User: What is the target?

Advisor: It is eL19, a protein of the large ribosomal subunit, from the TACK group of archaea. The sequence used may cover just one domain.

User: Where does the binder sit? I have the target and an 86-residue minibinder to start from.

Target: MVNVKNKRRLIARYLGVGIDRVWIDPEAVDEVMDIDTREDVMILIRRGIVKVKNISGQQHRIRKRKRGPGSRKGPKTSRMSKKELWMQRVRAQRKFLRYLRDKGLLTRKQYRLLYRRVKGGMFRSKAHLLDYIKETIWR

Starting binder: QEDEEEEEEQRKVQRKFLDMMVDFVEELERAKRGGESRRSLRRRLESFRSEFREAVKSPPSKKFKKAAKRALKYFDIFIEFFLDDD

The two are predicted to dock like this:
């Protein structure tokens, strides 16, 4: 049996959460055993090998080490403003539309219409946008 | 009768595919808000693709098989987009 308990504790320390909240992918335990630094822990989190369990729907967020330019505060990205979240959503949806156009799944006219509607806030998520496309275009 | 069975099976697979995609995108976005890792999300995507491949293992026609191959290719594109967007 591989001794992951020490690595589990190390991960919990770096994340600032209780050991019980640390989830480790059993298929990737070997990659967890290779961890030596705090940066390695963050990489594993981004890869999906390690995550923090939180059931309440209001969970202690895993902070991304990467910080964009500007006035982002300390390590807590949970403080993103509503407008930053909205802009993120718009950019993600528009990138998705471009991808669909390039793959031939949307015509140029359809792309332009959806592009404007995304900025107008018509879609709350990529899932919502996809459902709309499914019902109106891919029907 | 053969054409009717083929059309019905094609509609069934197409509907299943589209429904699975919408549900899966919702699941991915929920998991991302819950802090699920990129590797875990990739595993979900790969598992989902396997389920879809099993669902279309016995295609009733060449057109159906071609549509299923497109759907799988579309999943690969979505996986790249979703992971890169994070």
């Amino acid at each position: 049996m591989v001794n992951v308990k020490n690595k589990r504790r190390l991960i919990a320390r770096y994340l600032g959460v209780g050991i019980d909240r640390v989830w480790i992918d059993p298929e990737a335990v070997d990659e967890v055993m290779d961890i030596d630094t705090r940066e390695d822990v963050m990489i594993l989190i981004r890869r999906g090998i390690v995550k923090v369990k939180n059931i309440s729907g209001q969970q202690h967020r895993i902070r991304k080490r990467k910080r964009g330019p500007g006035s982002r505060k300390g390590p807590k990205t949970s403080r993103m403003s509503k407008k930053e979240l909205w802009m993120q959503r718009v950019r993600a949806q528009r990138k998705f539309l471009r991808y669909l156009r390039d793959k031939g799944l949307l015509t140029r006219k359809q792309y332009r219409l959806l592009y404007r509607r995304v900025k107008g806030g018509m879609f709350r998520s990529k899932a919502h946008l996809l459902d709309y496309i499914k019902e109106t275009i891919w029907r | 009768q053969e054409d009717e069975e083929e059309e019905e099976e094609q509609r069934k697979v197409q509907r299943k595919f589209l429904d699975m995609m919408v549900d899966f995108v919702e699941e991915l976005e929920r998991a991302k808000r819950g802090g699920e890792s990129r590797r875990s999300l990739r595993r979900r995507l790969e598992s989902f693709r396997s389920e879809f491949r099993e669902a279309v293992k016995s295609p009733p026609s060449k057109k159906f098989k071609k549509a299923a191959k497109r759907a799988l290719k579309y999943f690969d594109i979505f996986i790249e987009f979703f992971l890169d967007d994070d």

Advisor: Binder helices 1 and 3 lie against a mostly helical site near the target's C-terminus. There, the target's F96, Y99, L105, L130 and W138 offer nonpolar surface among lysines K95, K103, K126 and K134. Every structure and binding outcome here is a computer prediction, not a measurement. Each step changes the binder and is compared with the parent, the best design so far.

User: What happens to binding in the K73E variant?

Advisor: It likely stays put, so the parent is kept. Binder K73, in helix 3, has no lasting contact with the target. The charge-reversed variant cannot be placed reliably, so contacts explain little here.

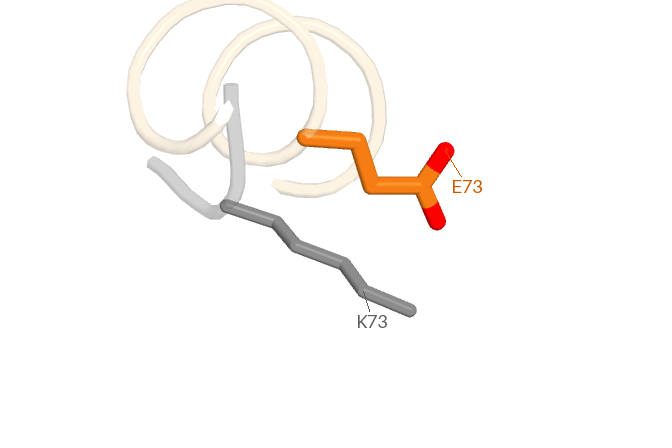
K73E, with no target residue near enough to draw; close-ups show old side chains in gray, new ones in orange and target residues in blue. The close-ups each come from a single predicted structure, whose polar contacts are dashed; some don't hold up in repeat predictions, and the text doesn't count them.

User: Does E29I/R38Y/R39Y/F81L strengthen the binder's hold?

Advisor: No, predicted binding gets weaker, and the changes are dropped. In the parent, E29 in helix 1 hydrogen-bonds to the backbone of target K126, and F81 in helix 3 nestles against target K95, F96 and K126. The helix 2 arginines touch target A28, R46 and R47. Isoleucine cannot make that hydrogen bond and leucine offers less surface than phenylalanine, but the variant's placement is uncertain and no single change can be blamed.

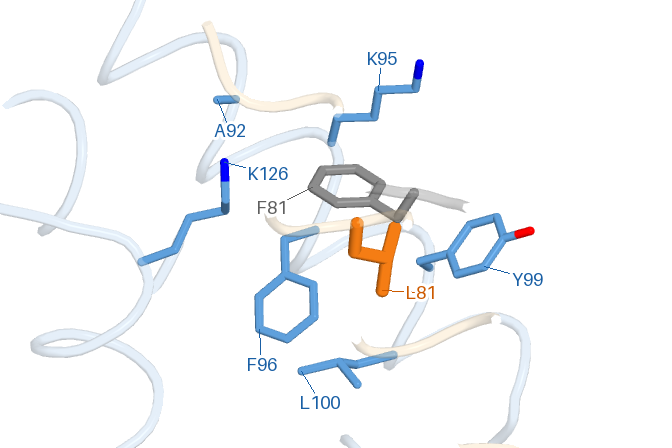
F81L, with target K95, F96, Y99 and K126 among the residues drawn.

User: Briefly: F78Y/F81Y and binding?

Advisor: The pair is predicted to impair it, so the parent stands. Both helix 3 rings lean on target F96. Tyrosine adds a hydroxyl that needs room and a polar partner, which this patch may not supply. That is only an inference, since no dependable bound structure emerges.

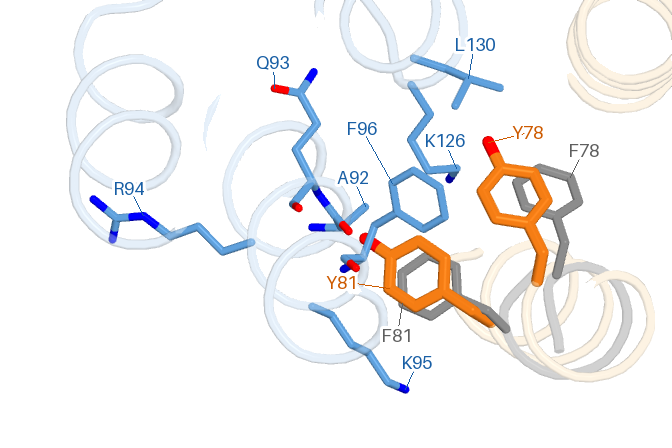
F78Y/F81Y near target K95, F96, K126 and L130.

User: Compared with the parent, has E80I/D84Y improved binding?

Advisor: No, modelled binding has declined, and neither change is kept. In helix 3, E80 hydrogen-bonds to target Y99, while D84 only grazes target K95. The variant's position is unresolved, but giving up that bond, and two acids beside a lysine-rich surface, could be costly.

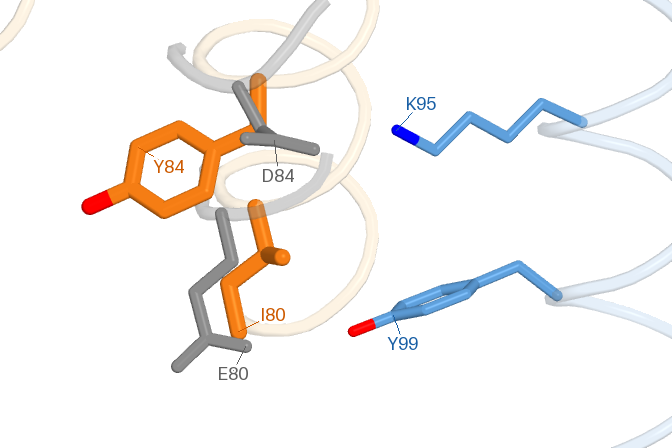
E80I/D84Y beside target K95 and Y99.

User: Does S37A/R39K favour binding or disfavour it?

Advisor: The prediction favours it, and this becomes the parent. Binder position 37, in a loop, has no stable target contact before or after. In helix 2, R39 touches target A28, whereas K39 does not. The binder shifts, and its D85 loses a salt bridge to target K126. These contacts don't account for the gain.

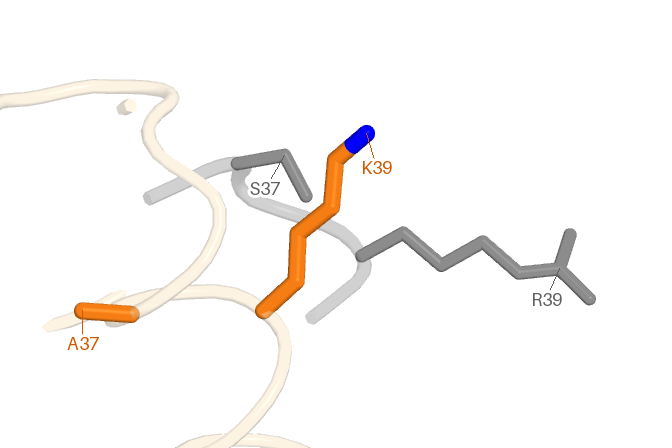
S37A/R39K, with no target residue close enough to show.

User: What happens to binding with F81W?

Advisor: It likely goes down, so F81 stays. In this parent, the ring fits among target K95, F96, Y99 and K126. Tryptophan is also aromatic, but bulkier, and the variant finds no convincing placement. The space may simply be too tight for it.

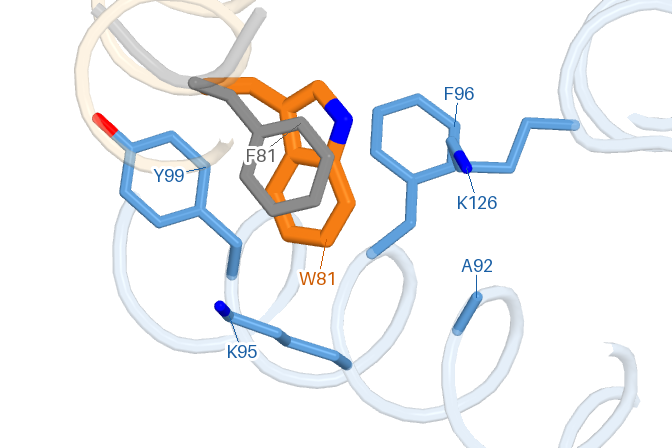
F81W amid target A92, K95, F96, Y99 and K126.

User: Does E80L strengthen the hold on the target?

Advisor: No, binding is expected to weaken, and the parent is retained. Binder E80 rests against target Y99, hydrogen-bonds to it and forms a salt bridge with target K103. Leucine merely brushes Y99. The binder moves and its I77 gains a backbone hydrogen bond to Y99, but that apparently fails to repay the lost polar contacts.

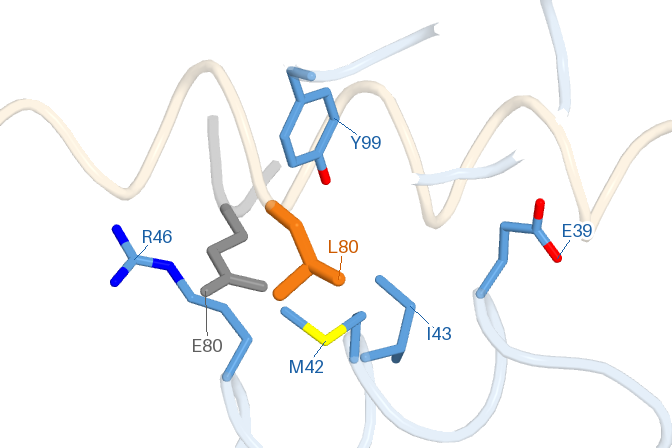
E80L with target Y99, E39, M42, I43 and R46.

User: Briefly: L18R/R49H/K65M/E80L?

Advisor: It sharply impairs predicted binding and is discarded. Binder L18, in helix 1, lies against target K134 and W138, so arginine would bring a positive charge close to a lysine. E80L again removes the group that bonds to target Y99 and K103. Binder R49 and K65 have no steady partners on the target. With no trustworthy structure for the variant, the blame cannot be divided.

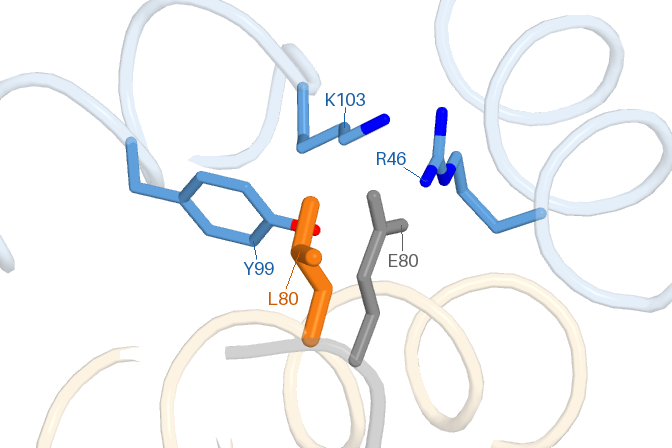
E80L near target R46, Y99 and K103.

User: Against the parent, has D76E improved binding?

Advisor: Yes, computed binding has improved, making this the new parent. Binder D76, in helix 3, touches target R47, while the longer glutamate keeps the charge but has no lasting contact. The binder resettles, and its I77 gains a backbone hydrogen bond to target Y99. The benefit may be indirect, though that bond also appears with E80L and so guarantees nothing.

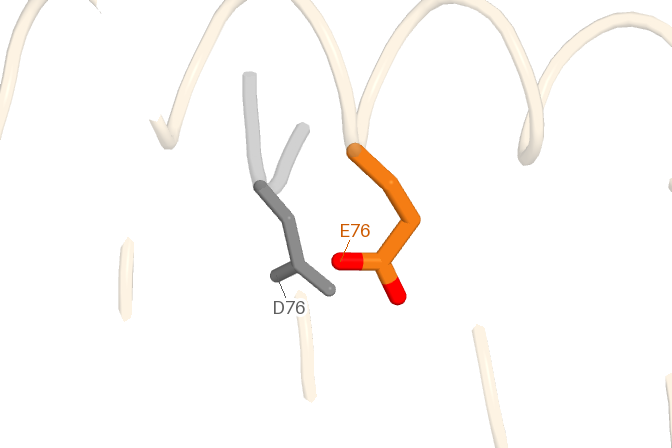
D76E, with no target residue within drawing range.

User: Does R38K/F78I favour binding or disfavour it?

Advisor: It is predicted to favour it, and both changes carry forward. Binder position 38 is now clear of the target with either residue. F78 touches target F96, L100, L130 and W138, and the smaller isoleucine keeps all but L100.

The binder shifts, perhaps because a compact hydrophobic residue lets it sit differently. Its R11 reaches target R139, and its Q14 hydrogen-bonds to the backbone of target W138. On the other hand, binder L18 leaves target W138, binder V25 leaves target K126, and binder D19 nears the like-charged target D131. Neither change is tested alone.

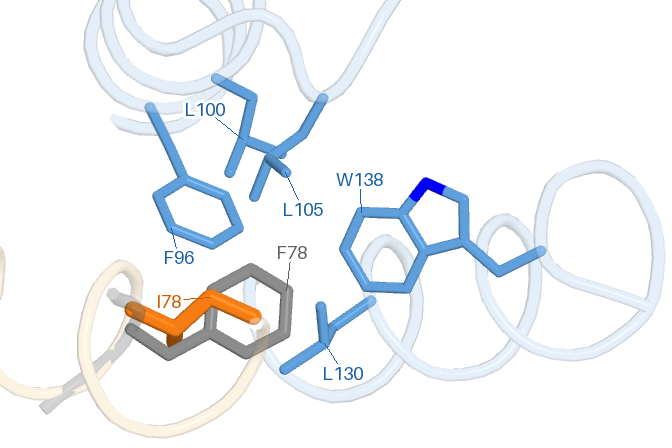
F78I among target F96, L100, L105, L130 and W138.

User: What happens to binding in the Q14R/R15Q/E80Q/D86S variant?

Advisor: It likely goes up, and the variant takes over as parent. In helix 1, R14 keeps the hydrogen bond to the backbone of target W138 and adds one to that of R139. Q15 gives up the arginine's salt bridge with target E135, but lies along target K134, hydrogen-bonding to its backbone and side chain. A neutral amide plausibly suits that lysine neighbour.

Binder E80 only skims target Y99 by now, as does Q80, so there may be little to lose there. Position 86, at the binder's tail, stays free, and a salt bridge from binder R30 to target D25 disappears. The new helix 1 bonds could explain the gain, but the credit belongs to the set.

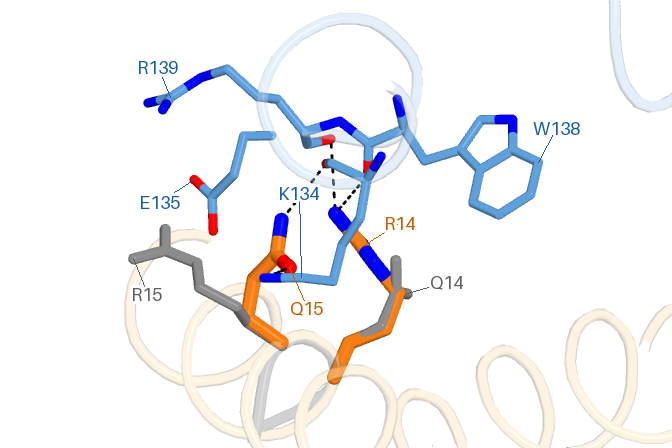
Q14R/R15Q beside target K134, E135, W138 and R139.

User: Does D19S/K65R strengthen the binder's grip?

Advisor: No, predicted binding stays roughly where it is, and so does the parent. Binder D19, in helix 1, forms a salt bridge with target K134 but sits near the target's acidic D131 and E135. Serine removes that repulsion and hydrogen-bonds to K134 instead, while binder R14 loses its bond to target W138. These effects may cancel. Binder position 65 stays out of contact.

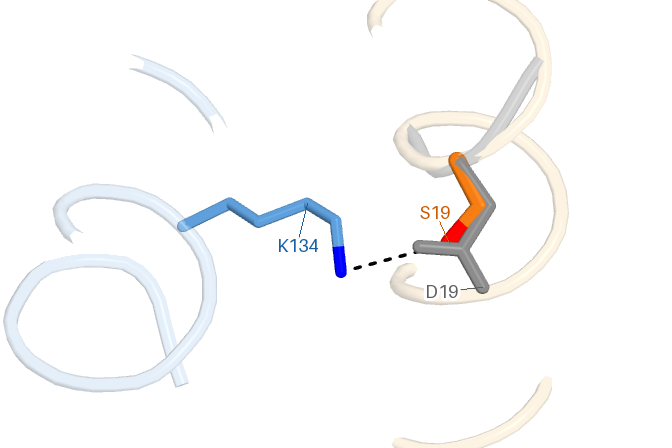
D19S next to target K134.

User: Briefly: Y74M and binding?

Advisor: The model says it impairs it, so Y74 remains. Either side chain, from helix 3, touches target L105 and W138, but the binder shifts. Its L18 regains target W138, while its Q15 loses a hydrogen bond to target K134, and its M21 and V22 part from target L130 and K134, respectively. A rigid ring may brace the interface better than flexible methionine.

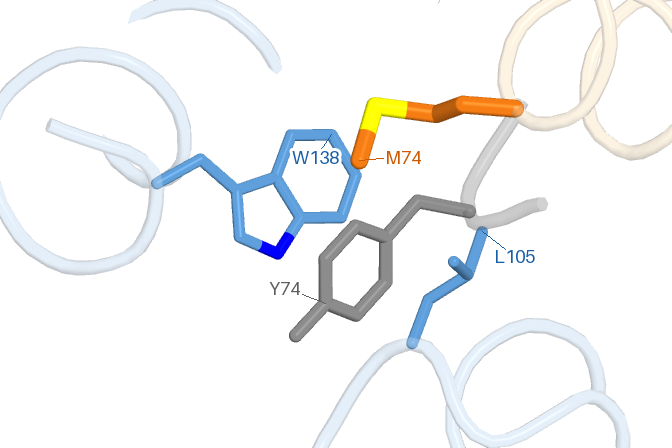
Y74M against target L105 and W138.

User: Relative to the parent, has V22I/D23N/V25H/I77V improved binding?

Advisor: No, predicted binding has declined steeply, and the set is rejected. In helix 1, V22 fits against target L130, D131 and K134, V25 meets target A127, and D23 has no regular partner. Binder I77 lies against target Y99, K103 and L105. Larger residues could crowd helix 1, and valine could underfill position 77, but the variant is too poorly placed to tell.

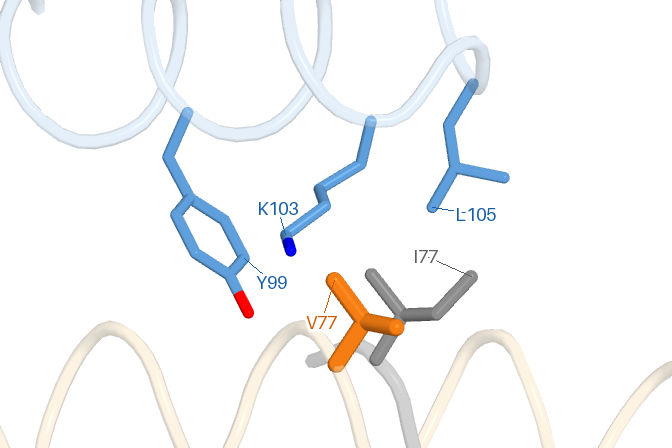
I77V alongside target Y99, K103 and L105.

User: Does F24M/E29P/F48L/F81L favour binding or disfavour it?

Advisor: It strongly disfavours it in the prediction, so nothing is adopted. Binder E29 now hydrogen-bonds to the backbone of target K126 and A127 and forms a salt bridge with K126. Proline can do neither and tends to disrupt helices. F81L removes the ring beside target F96 and Y99. Binder F24 and F48 make no sustained target contact but may support the fold. No reliable structure is available to separate these effects.

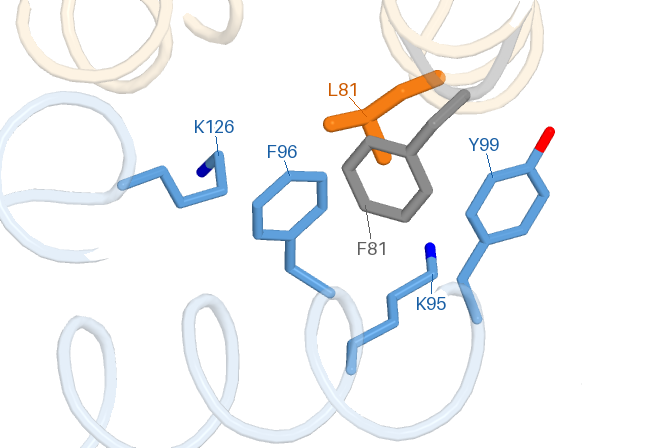
F81L with target K95, F96, Y99 and K126.

User: What happens to binding with E29Y?

Advisor: It likely goes down a long way, so E29 stays. Tyrosine still touches target K126 and hydrogen-bonds to it, but the salt bridge and the bonds to the backbone of K126 and A127 are gone. Since this is the only change, it suggests the carboxylate matters: it can both accept backbone hydrogen bonds and pair with the lysine.

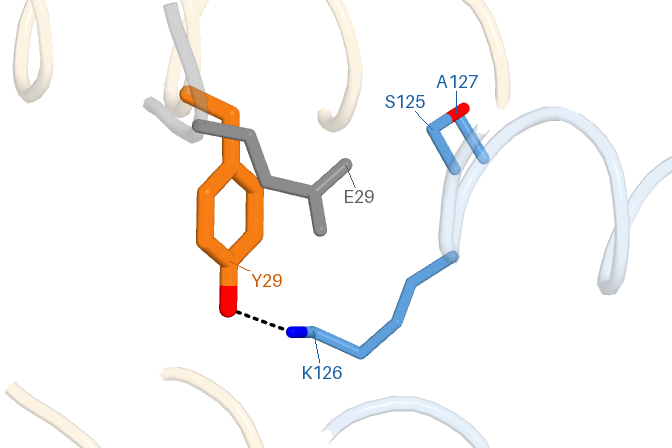
E29Y by target S125, K126 and A127.

User: Which design comes out best overall?

Advisor: The one carrying Q14R/R15Q/S37A/R38K/R39K/D76E/F78I/E80Q/D86S. It is predicted to bind far better than the start, with a confidently modelled interface.

Its sequence: QEDEEEEEEQRKVRQKFLDMMVDFVEELERAKRGGEAKKSLRRRLESFRSEFREAVKSPPSKKFKKAAKRALKYFEIIIQFFLDDS

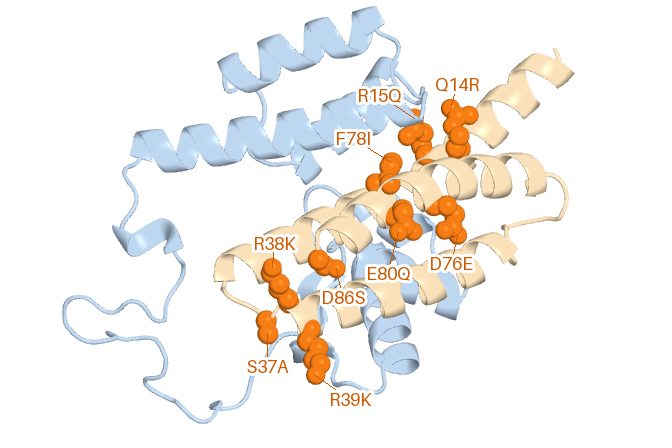
The final complex, with the target pale blue, the binder pale orange and side chains that differ from the start as orange spheres.

User: So what does this target want from a binder?

Advisor: The predictions favour a fitted hydrophobic face edged with polar contacts. On binder helix 3, that means tyrosine at 74 against target L105 and W138, isoleucine at 77 against Y99, K103 and L105, and phenylalanines at 81 and 82 against F96 and K126. Isoleucine suits position 78, as part of a paired change, and binder D85 pairs with target K95.

On helix 1, binder L18, M21, V22 and V25 supply nonpolar contact along target A127, L130 and K134. Glutamate at 29 anchors the binder to target K126 and A127. The favoured design also uses R14 to reach the target's C-terminal backbone and Q15 to engage K134, while position 19 appears to tolerate aspartate or serine.

The predictions argue against tyrosine at 29, methionine at 74, tryptophan at 81, and leucine at 80 where glutamate is bonding to the target. Leucine or tyrosine at 81, arginine at 18 and larger residues at 22 and 25 also look risky, though each appears only alongside other changes.